The target was ribosome-binding factor A from an Acidimicrobiia bacterium, a protein that helps the small ribosomal subunit mature. Its site spanned helices, strands and connecting loops, mixing hydrophobic side chains with charged groups and exposed backbone.

Target sequence: MARRRESRPSHYSRSARLGELLREILASELARLDDDRLELASVTGVETSVELSQATVYISALDDEAATVALEALGEHRLHLKQAVARSSAVRKVPDLVFALDPSITAGERIDRILRDLADEAEG

The starting design was a helical minibinder of 68 residues: SFFEILRRAGKNPDLVNLVLIQMIRYNASLEDYEELREYVKKNFDKDNPVAKKMLRIAERYIRKKKAQ

Predicted starting complex, target first:
């Protein structure tokens, strides 16, 4: 019986790494957009599918109405945002982008978790 | 406090931007916005698009707070 730790460098590790890269690209490109509906929107996380074919981009905004407006604007910019991802040489296959609300960002403990996760990515 | 969270964000502009959004949500003080502005100026390239956006927003809220 093996006592050792079950560690699996796998599709999930690459999925997590791709998610962090996409977050950086999309946050930068979102900041470049001159769209008032997106000015106070923030990318709080990106989760990629195991197959790396889809990325769910989580968005936070000041309130529910602002979040709804921001999602509509993101839908209008979807192709532009995919093109920004495609320009990165670190992304071999550009996933489909799906935008979703992240209502959980309002809790202080979630802010700490997000900051911790992003700090780990930035040290790559 | 927001200053402590800023220190933990380090030099990651995306994390600092999340702090700014939370400051707006929780109606942060003039001093908080001034501190964030100086933090961004000190720690980021002025050509960084996230940093440029944060500075514009911070200056707007500083002006609002001073007008009150």
């Amino acid at each position: 019986m093996a006592r050792r730790r079950e560690s699996r460098p796998s599709h999930y590790s690459r999925s997590a790494r791709l998610g962090e890269l996409l977050r950086e690209i999309l946050a930068s490109e979102l900041a470049r957009l001159d769209d008032d509906r997106l000015e106070l929107a923030s990318v709080t996380g990106v989760e990629t599918s195991v197959e790396l074919s889809q990325a769910t981009v989580y968005i936070s905004a000041l309130d529910d109405e602002a979040a709804t407006v921001a999602l509509e604007a993101l839908g209008e910019h979807r192709l532009h945002l995919k093109q920004a991802v495609a320009r990165s040489s670190a992304v071999r296959k550009v996933p489909d982008l799906v935008f979703a609300l992240d209502p959980s960002i309002t809790a202080g403990e979630r802010i700490d978790r997000i900051l911790r996760d992003l700090a780990d990515e930035a040290e790559g | 406090s927001f200053f402590e969270i800023l220190r933990r964000a380090g030099k990651n502009p995306d994390l600092v931007n999340l702090v700014l959004i939370q400051m707006i949500r929780y109606n942060a003080s003039l001093e908080d916005y001034e501190e964030l502005r100086e933090y961004v100026k000190k720690n980021f390239d002025k050509d960084n698009p996230v940093a440029k956006k944060m500075l514009r927003i911070a200056e707007r809220y500083i002006r609002k707070k001073k007008a009150q």

All structures and outcomes here came from computer modelling and remain unverified by experiment. Each trial made two substitutions in the reference, meaning the best design so far.

## Trial 1: positions 9 and 25

Ala9→Gln changed a helix 1 residue with no stable target contact, and Arg25→Val a helix 2 residue resting on the target's Thr106. The variant ranked lower. The model could not place it reliably, leaving the cause uncertain.

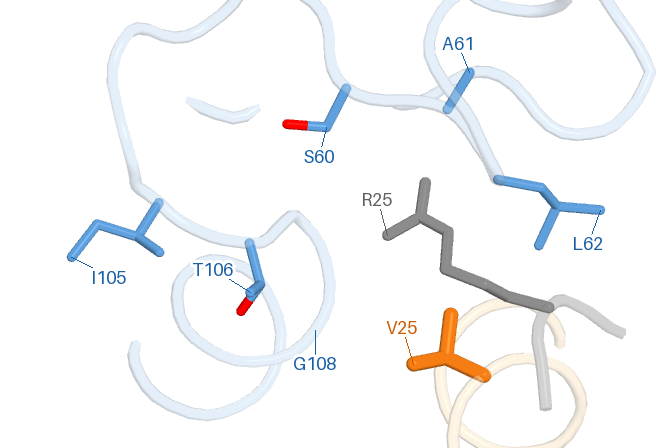
Arg25→Val near target Leu62, Ile105 and Thr106, with the old side chain gray, the new one orange and target residues blue. Throughout, dashed lines are the polar contacts of just the one model drawn; only those that persist from model to model count as bonds in the text.

## Trial 2: positions 25 and 61

Arg25→Thr again replaced the arginine beside the target's Thr106, while Tyr61→Met, in helix 4, replaced a ring that grazed target Leu40. The pair was predicted to be harmful, and no dependable binding pose emerged. Both valine and threonine may have lacked arginine's reach, though neither was tested alone.

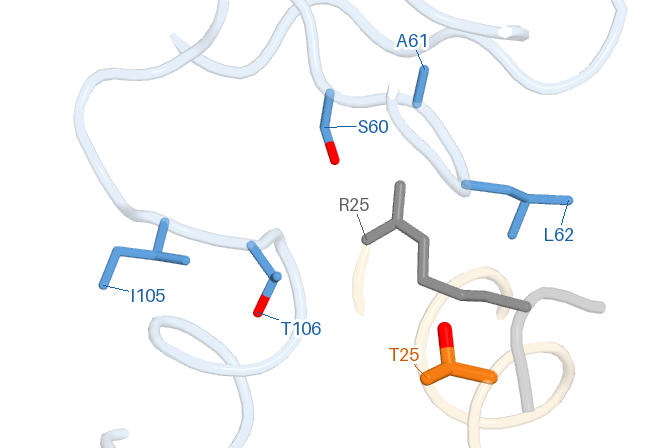
Arg25→Thr near target Leu62, Ile105 and Thr106.

## Trial 3: positions 24 and 53

Ile24→Val shortened a helix 2 side chain touching the target's Leu62. Lys53→Trp replaced a helix 4 lysine that lay against target Ala31 and Glu39 and hydrogen-bonded to the backbone of Leu38 and Glu39. The variant underperformed in silico, with an uncertain pose. A rigid indole probably could not reproduce lysine's bonds.

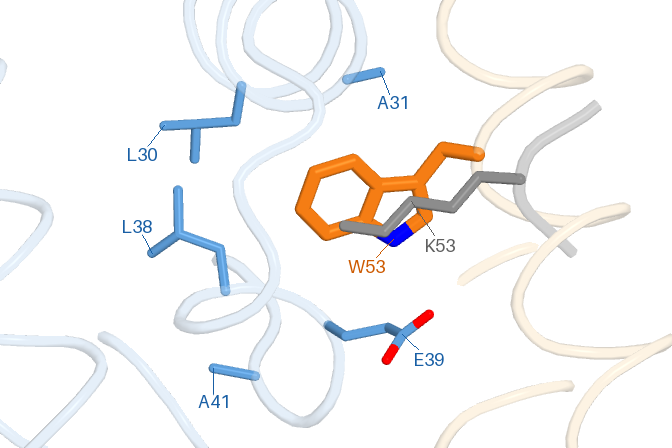
Lys53→Trp near target Ala31, Leu38 and Glu39.

## Trial 4: positions 49 and 50

Pro49→Ala and Val50→Ile altered neighbours in helix 4, where the proline touched target Ser28 and Arg32 and the valine touched Ala31. The pair was predicted to be tolerated but no better, so the reference stayed. Ala49 only brushed target Ala31 and Arg32, while Ile50 covered Ser28 and Ala31, perhaps compensating.

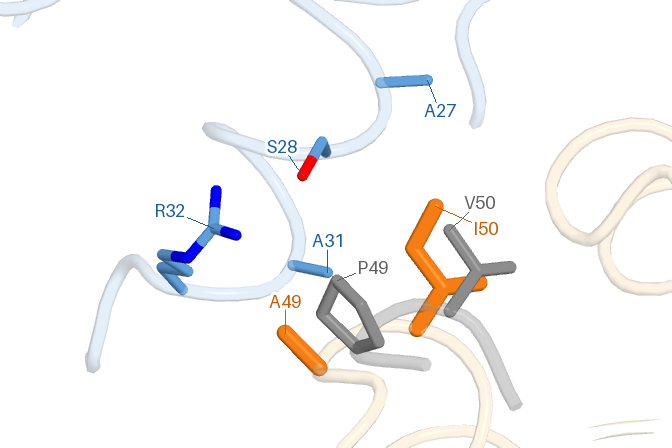
Val50→Ile and Pro49→Ala near target Ser28, Ala31 and Arg32.

## Trial 5: positions 5 and 53

Ile5→Asp changed helix 1's contact with the target's Leu115, and Lys53→Trp again replaced the lysine bonded to the target backbone. Predicted affinity fell, and the binder's placement was unclear. Beyond losing the lysine, putting a carboxylate beside leucine may have been costly.

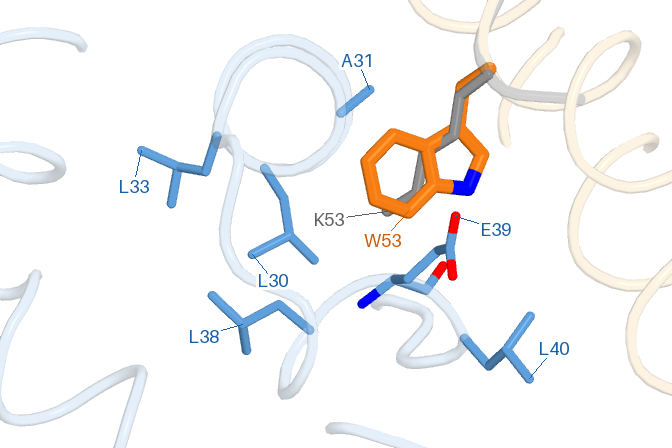
Lys53→Trp, overlaid on the earlier pose, near target Ala31, Leu38 and Glu39.

## Trial 6: positions 14 and 21

Both substitutions lay in helix 2: Asp14→Val removed a salt bridge to the target's Arg23, and Ile21→Gln replaced a residue resting on target Leu40. Predicted affinity rose sharply, and this variant became the reference.

Val14 packed against target Arg23 and Thr44. Gln21 lay against target Ser60, hydrogen-bonding to its side chain and to the backbone of both Leu40 and Ser60. Elsewhere, the binder's Leu18, Ile24 and Val50 gained contacts with target Ile105, Leu40 and Ala27, respectively. An amide both donates and accepts hydrogen bonds, so glutamine plausibly satisfied polar groups that isoleucine could not, although the credit belonged to the pair.

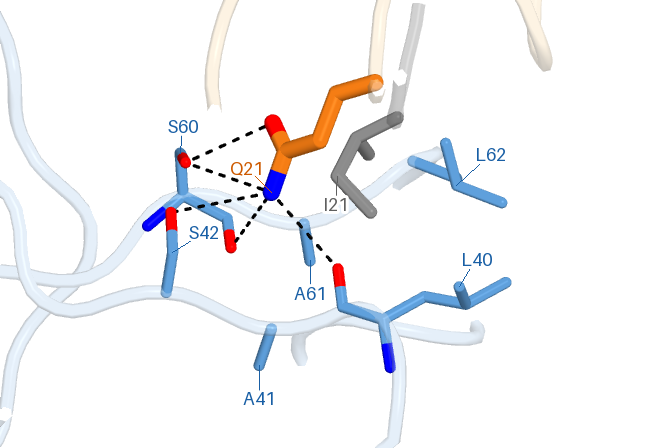
Ile21→Gln near target Leu40, Ser42 and Ser60.

## Trial 7: positions 18 and 25

Leu18→Arg changed the helix 2 residue touching the target's Ile105. Arg25→Met replaced a residue that now bonded to the backbone of target Leu62 and touched Ala107. The pair was predicted to be severely damaging, and no reliable pose was found. A charge on a hydrophobic patch and a lost hydrogen-bond donor were both plausible causes.

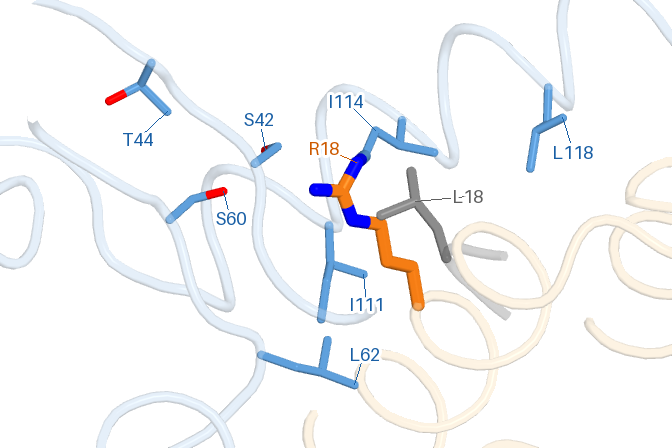
Leu18→Arg near target Thr44, Ser60 and Ile111.

## Trial 8: positions 2 and 18

Phe2→Leu altered a helix 1 residue without lasting target contact, and Leu18→Val shortened the side chain against target Ile105. The variant ranked far lower, with no trustworthy placement. Valine may have fallen short of Ile105, or Phe2 may have supported the binder's own fold.

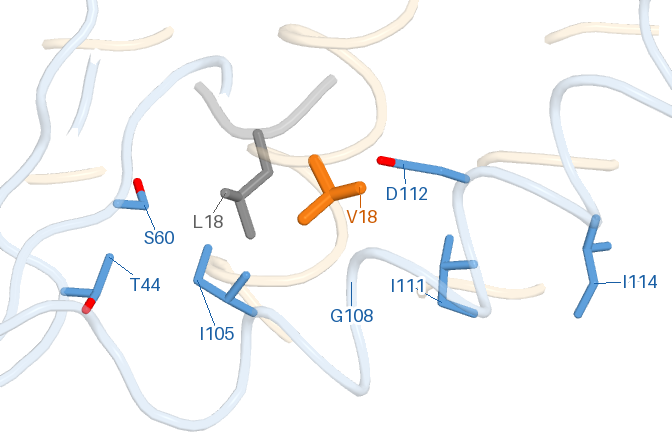
Leu18→Val near target Thr44, Ile105 and Ile111.

## Trial 9: positions 50 and 61

Val50→Ser replaced the residue on the target's Ala27, and Tyr61→Arg the one skimming target Leu40. Predicted affinity fell steeply, and the pose was doubtful. Both substitutions increased polarity beside nonpolar side chains, which may explain the loss.

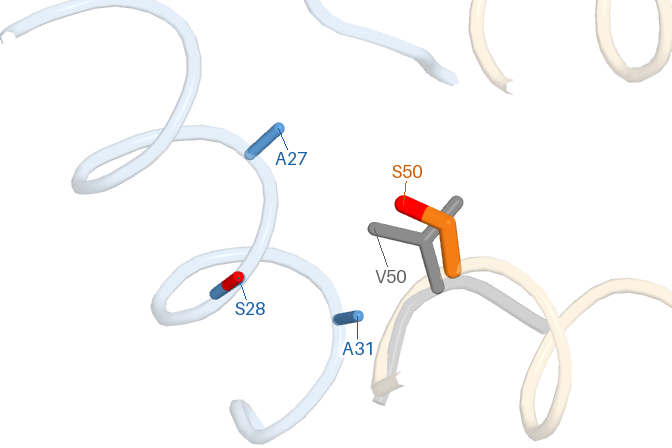
Val50→Ser, overlaid on the earlier pose, near target Ala27, Ser28 and Ala31.

## Trial 10: positions 49 and 57

Pro49→Ala changed the contact with target Ser28 and Arg32, while Ile57→Val trimmed a helix 4 residue on target Leu40. The variant underperformed in silico. Both new residues kept those partners, and the binder's Lys53 even gained a backbone bond to target Ala41, so the contacts did not explain the decline.

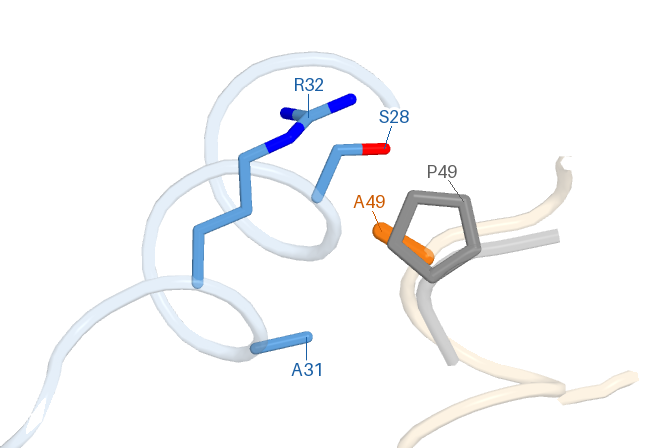
Pro49→Ala near target Ser28, Ala31 and Arg32.

## Trial 11: positions 19 and 21

Val19→Ala shrank a helix 2 residue touching the target's Ile111, and Gln21→Ile reverted the residue bonded to target Leu40 and Ser60. The pair was predicted to be very harmful. Ile21 merely packed on target Leu62, Ala19 held no steady contact, and the binder's Ile5 lost target Leu115. This supported a role for glutamine's hydrogen bonds, though lost packing could also have contributed.

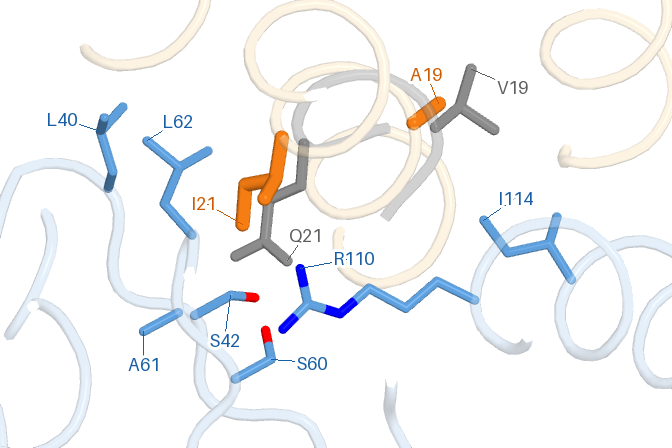
Gln21→Ile and Val19→Ala near target Leu40, Ser60 and Leu62.

## Trial 12: positions 53 and 60

Lys53→Phe replaced the lysine bonded to the backbone of target Leu38 and Glu39, and Arg60→His replaced Glu39's salt-bridge partner in helix 4. The variant ranked much lower and could not be positioned with confidence. Removing both positive charges beside a glutamate was a likely cause.

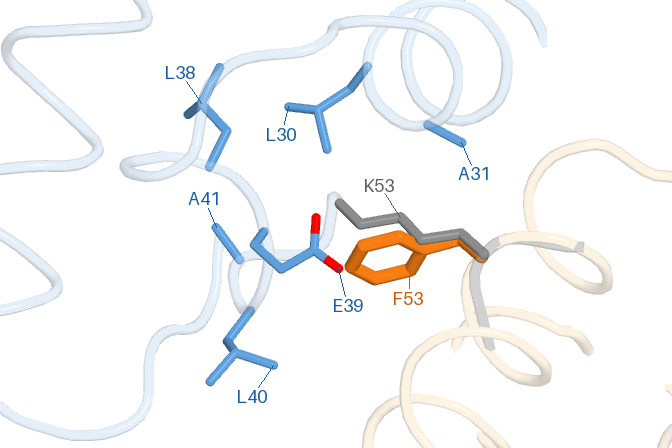
Lys53→Phe, overlaid on the earlier pose, near target Leu38, Glu39 and Ala41.

## Trial 13: positions 53 and 57

Lys53→Arg put a broader cation at the same backbone-bonding position, and Ile57→Glu changed the residue on target Leu40. Predicted affinity dropped greatly, leaving no convincing pose. The new glutamate may have been repelled by the target's Glu39, so arginine could not be judged separately.

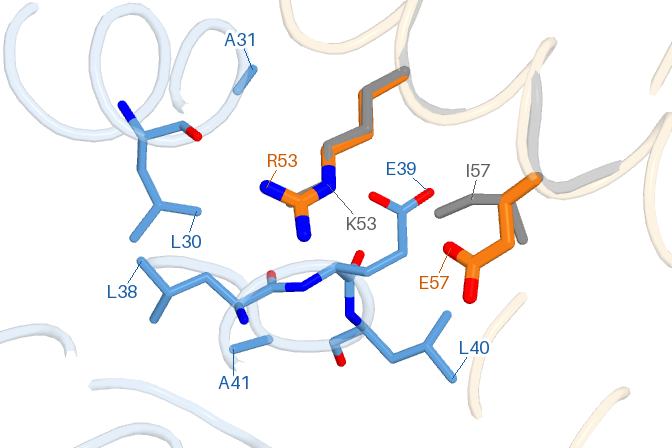
Lys53→Arg and Ile57→Glu, overlaid on the earlier pose, near target Glu39 and Leu40.

## Trial 14: positions 22 and 49

Gln22→Met replaced a helix 2 residue in light contact with target Ile111, and Pro49→Val the proline on target Ser28 and Arg32. The variant ranked lower. Yet Met22 packed against Ile111, and Val49 added target Ala31 to the proline's partners; the contacts offered no explanation.

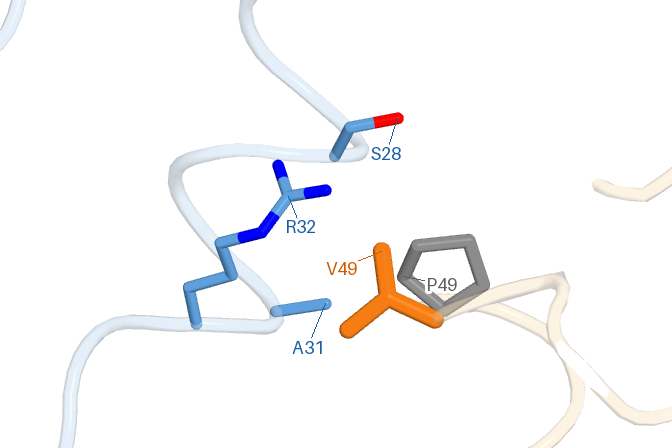
Pro49→Val near target Ser28, Ala31 and Arg32.

## Trial 15: positions 5 and 15

Ile5→Leu reshaped the contact with the target's Leu115, and Leu15→Ala shortened a helix 2 residue on target Leu118. The pair was predicted to be highly damaging. Leu5 reached target Ile111 and Leu115, and the binder's Arg8 met target Asp112, but Ala15 only grazed Leu115 and Leu118. Lost hydrophobic bulk probably outweighed the gains.

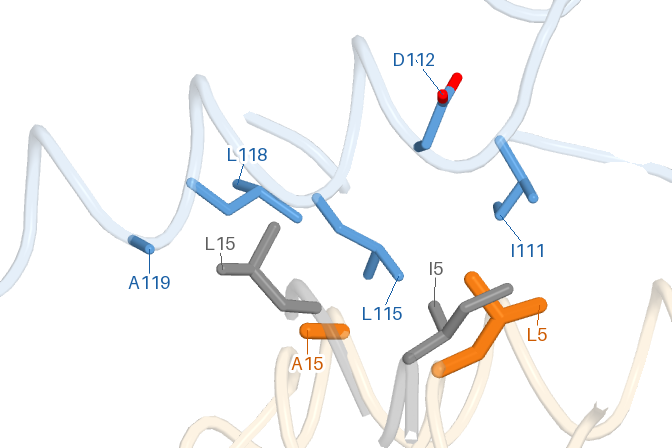
Ile5→Leu and Leu15→Ala near target Ile111, Leu115 and Leu118.

## Trial 16: positions 8 and 57

Arg8→Ala changed a helix 1 residue with no persistent target contact, and Ile57→Met the residue on target Leu40. The variant underperformed in silico. Ala8 touched target Leu118, and Met57 touched Glu39 and Leu40, so the added contacts left the result unexplained.

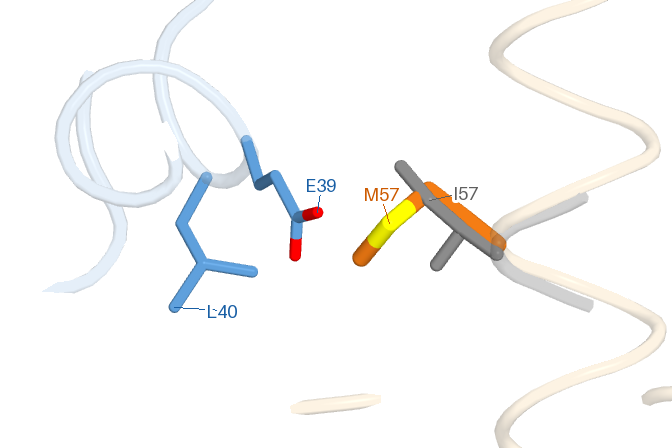
Ile57→Met near target Glu39 and Leu40.

## Trial 17: positions 24 and 49

Ile24→Val trimmed the residue against target Leu40 and Leu62, and Pro49→Gly removed the ring against target Ser28 and Arg32. Predicted affinity fell markedly. Val24 kept both partners, but Gly49 only brushed target Ala31. Thinner packing and glycine's flexibility may both have contributed.

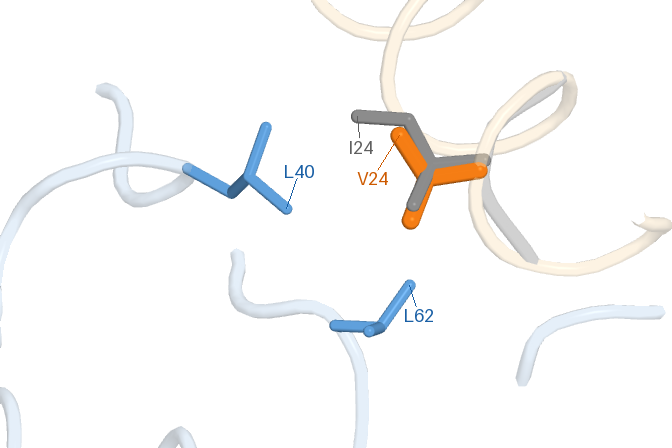
Ile24→Val near target Leu40 and Leu62.

## Trial 18: positions 57 and 60

Ile57→Leu altered the branching of the residue on target Leu40, and Arg60→Leu replaced the salt-bridge partner of target Glu39. The variant ranked far lower, and its pose was unresolved. Leucine cannot form that ion pair, which suggested one cause.

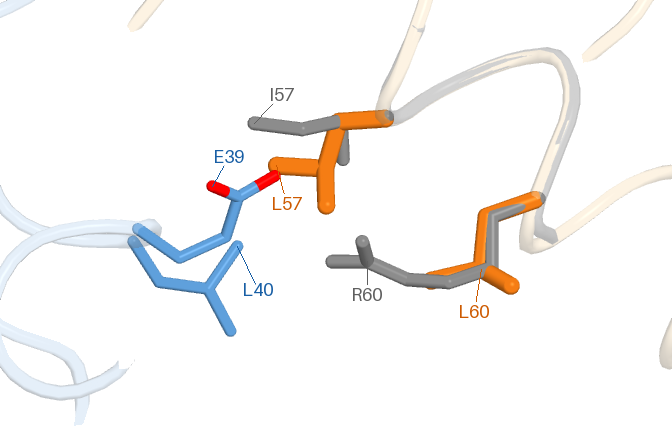
Ile57→Leu and Arg60→Leu, overlaid on the earlier pose, near target Glu39 and Leu40.

## Trial 19: positions 57 and 60

Ile57→Leu again changed the contact with target Leu40, now with Arg60→Lys opposite target Glu39. The pair was predicted to be advantageous and became the reference.

Leu57 packed on both Glu39 and Leu40, Lys60 kept the salt bridge, and the binder's Lys53 gained a backbone bond to target Ala41. This variant differed from the previous trial's only at position 60, so lysine clearly outperformed leucine there in silico, presumably through its charge. The gain over the old reference could not be assigned to either substitution alone.

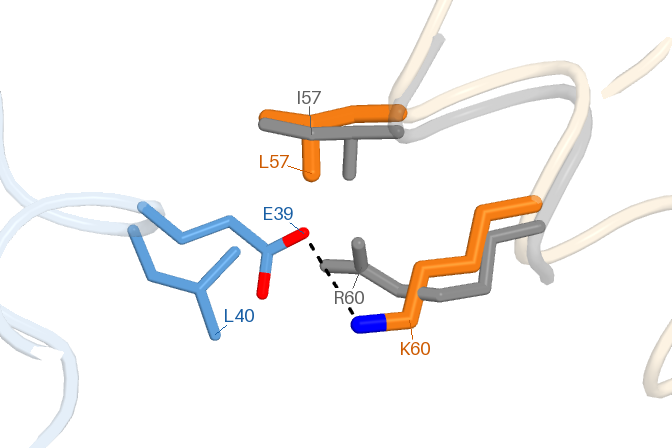
Ile57→Leu and Arg60→Lys near target Glu39 and Leu40.

## The final design

The best design came from trial 19 and carried Asp14→Val, Ile21→Gln, Ile57→Leu and Arg60→Lys. It ranked far above the start, with a confidently modelled interface.

Final sequence: SFFEILRRAGKNPVLVNLVLQQMIRYNASLEDYEELREYVKKNFDKDNPVAKKMLRLAEKYIRKKKAQ

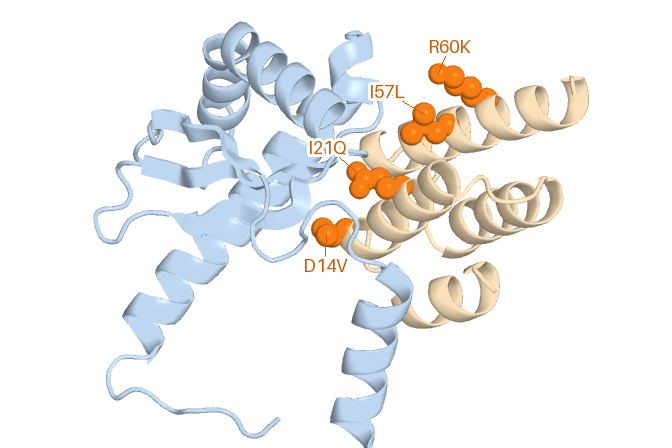
The final complex, with the target pale blue, the binder pale orange and side chains differing from the start as orange spheres.

Although every substitution was tested in a pair, the predictions favored a consistent pattern. Polar anchors faced the target's backbone: binder Gln21 at Leu40 and Ser60, Arg25 at Leu62, and Lys53 at Leu38, Glu39 and Ala41. A positive charge at binder position 60 paired with target Glu39.

Around these anchors, the predictions favored hydrophobic packing. Binder Ile5, Leu15, Leu18 and Val19 covered target Ile105, Ile111 and Leu115, while Ile24 and Leu57 met target Leu40. Binder Val14 lay on target Arg23 and Thr44, and Pro49 with Val50 rested on the helix bearing target Ala27, Ser28 and Arg32.

The predictions generally disfavored shrinking these packing residues or giving them charges, placing aromatic rings at binder position 53, and stripping the anchors of their hydrogen-bonding groups or charge. Extra contacts alone did not ensure higher predicted affinity.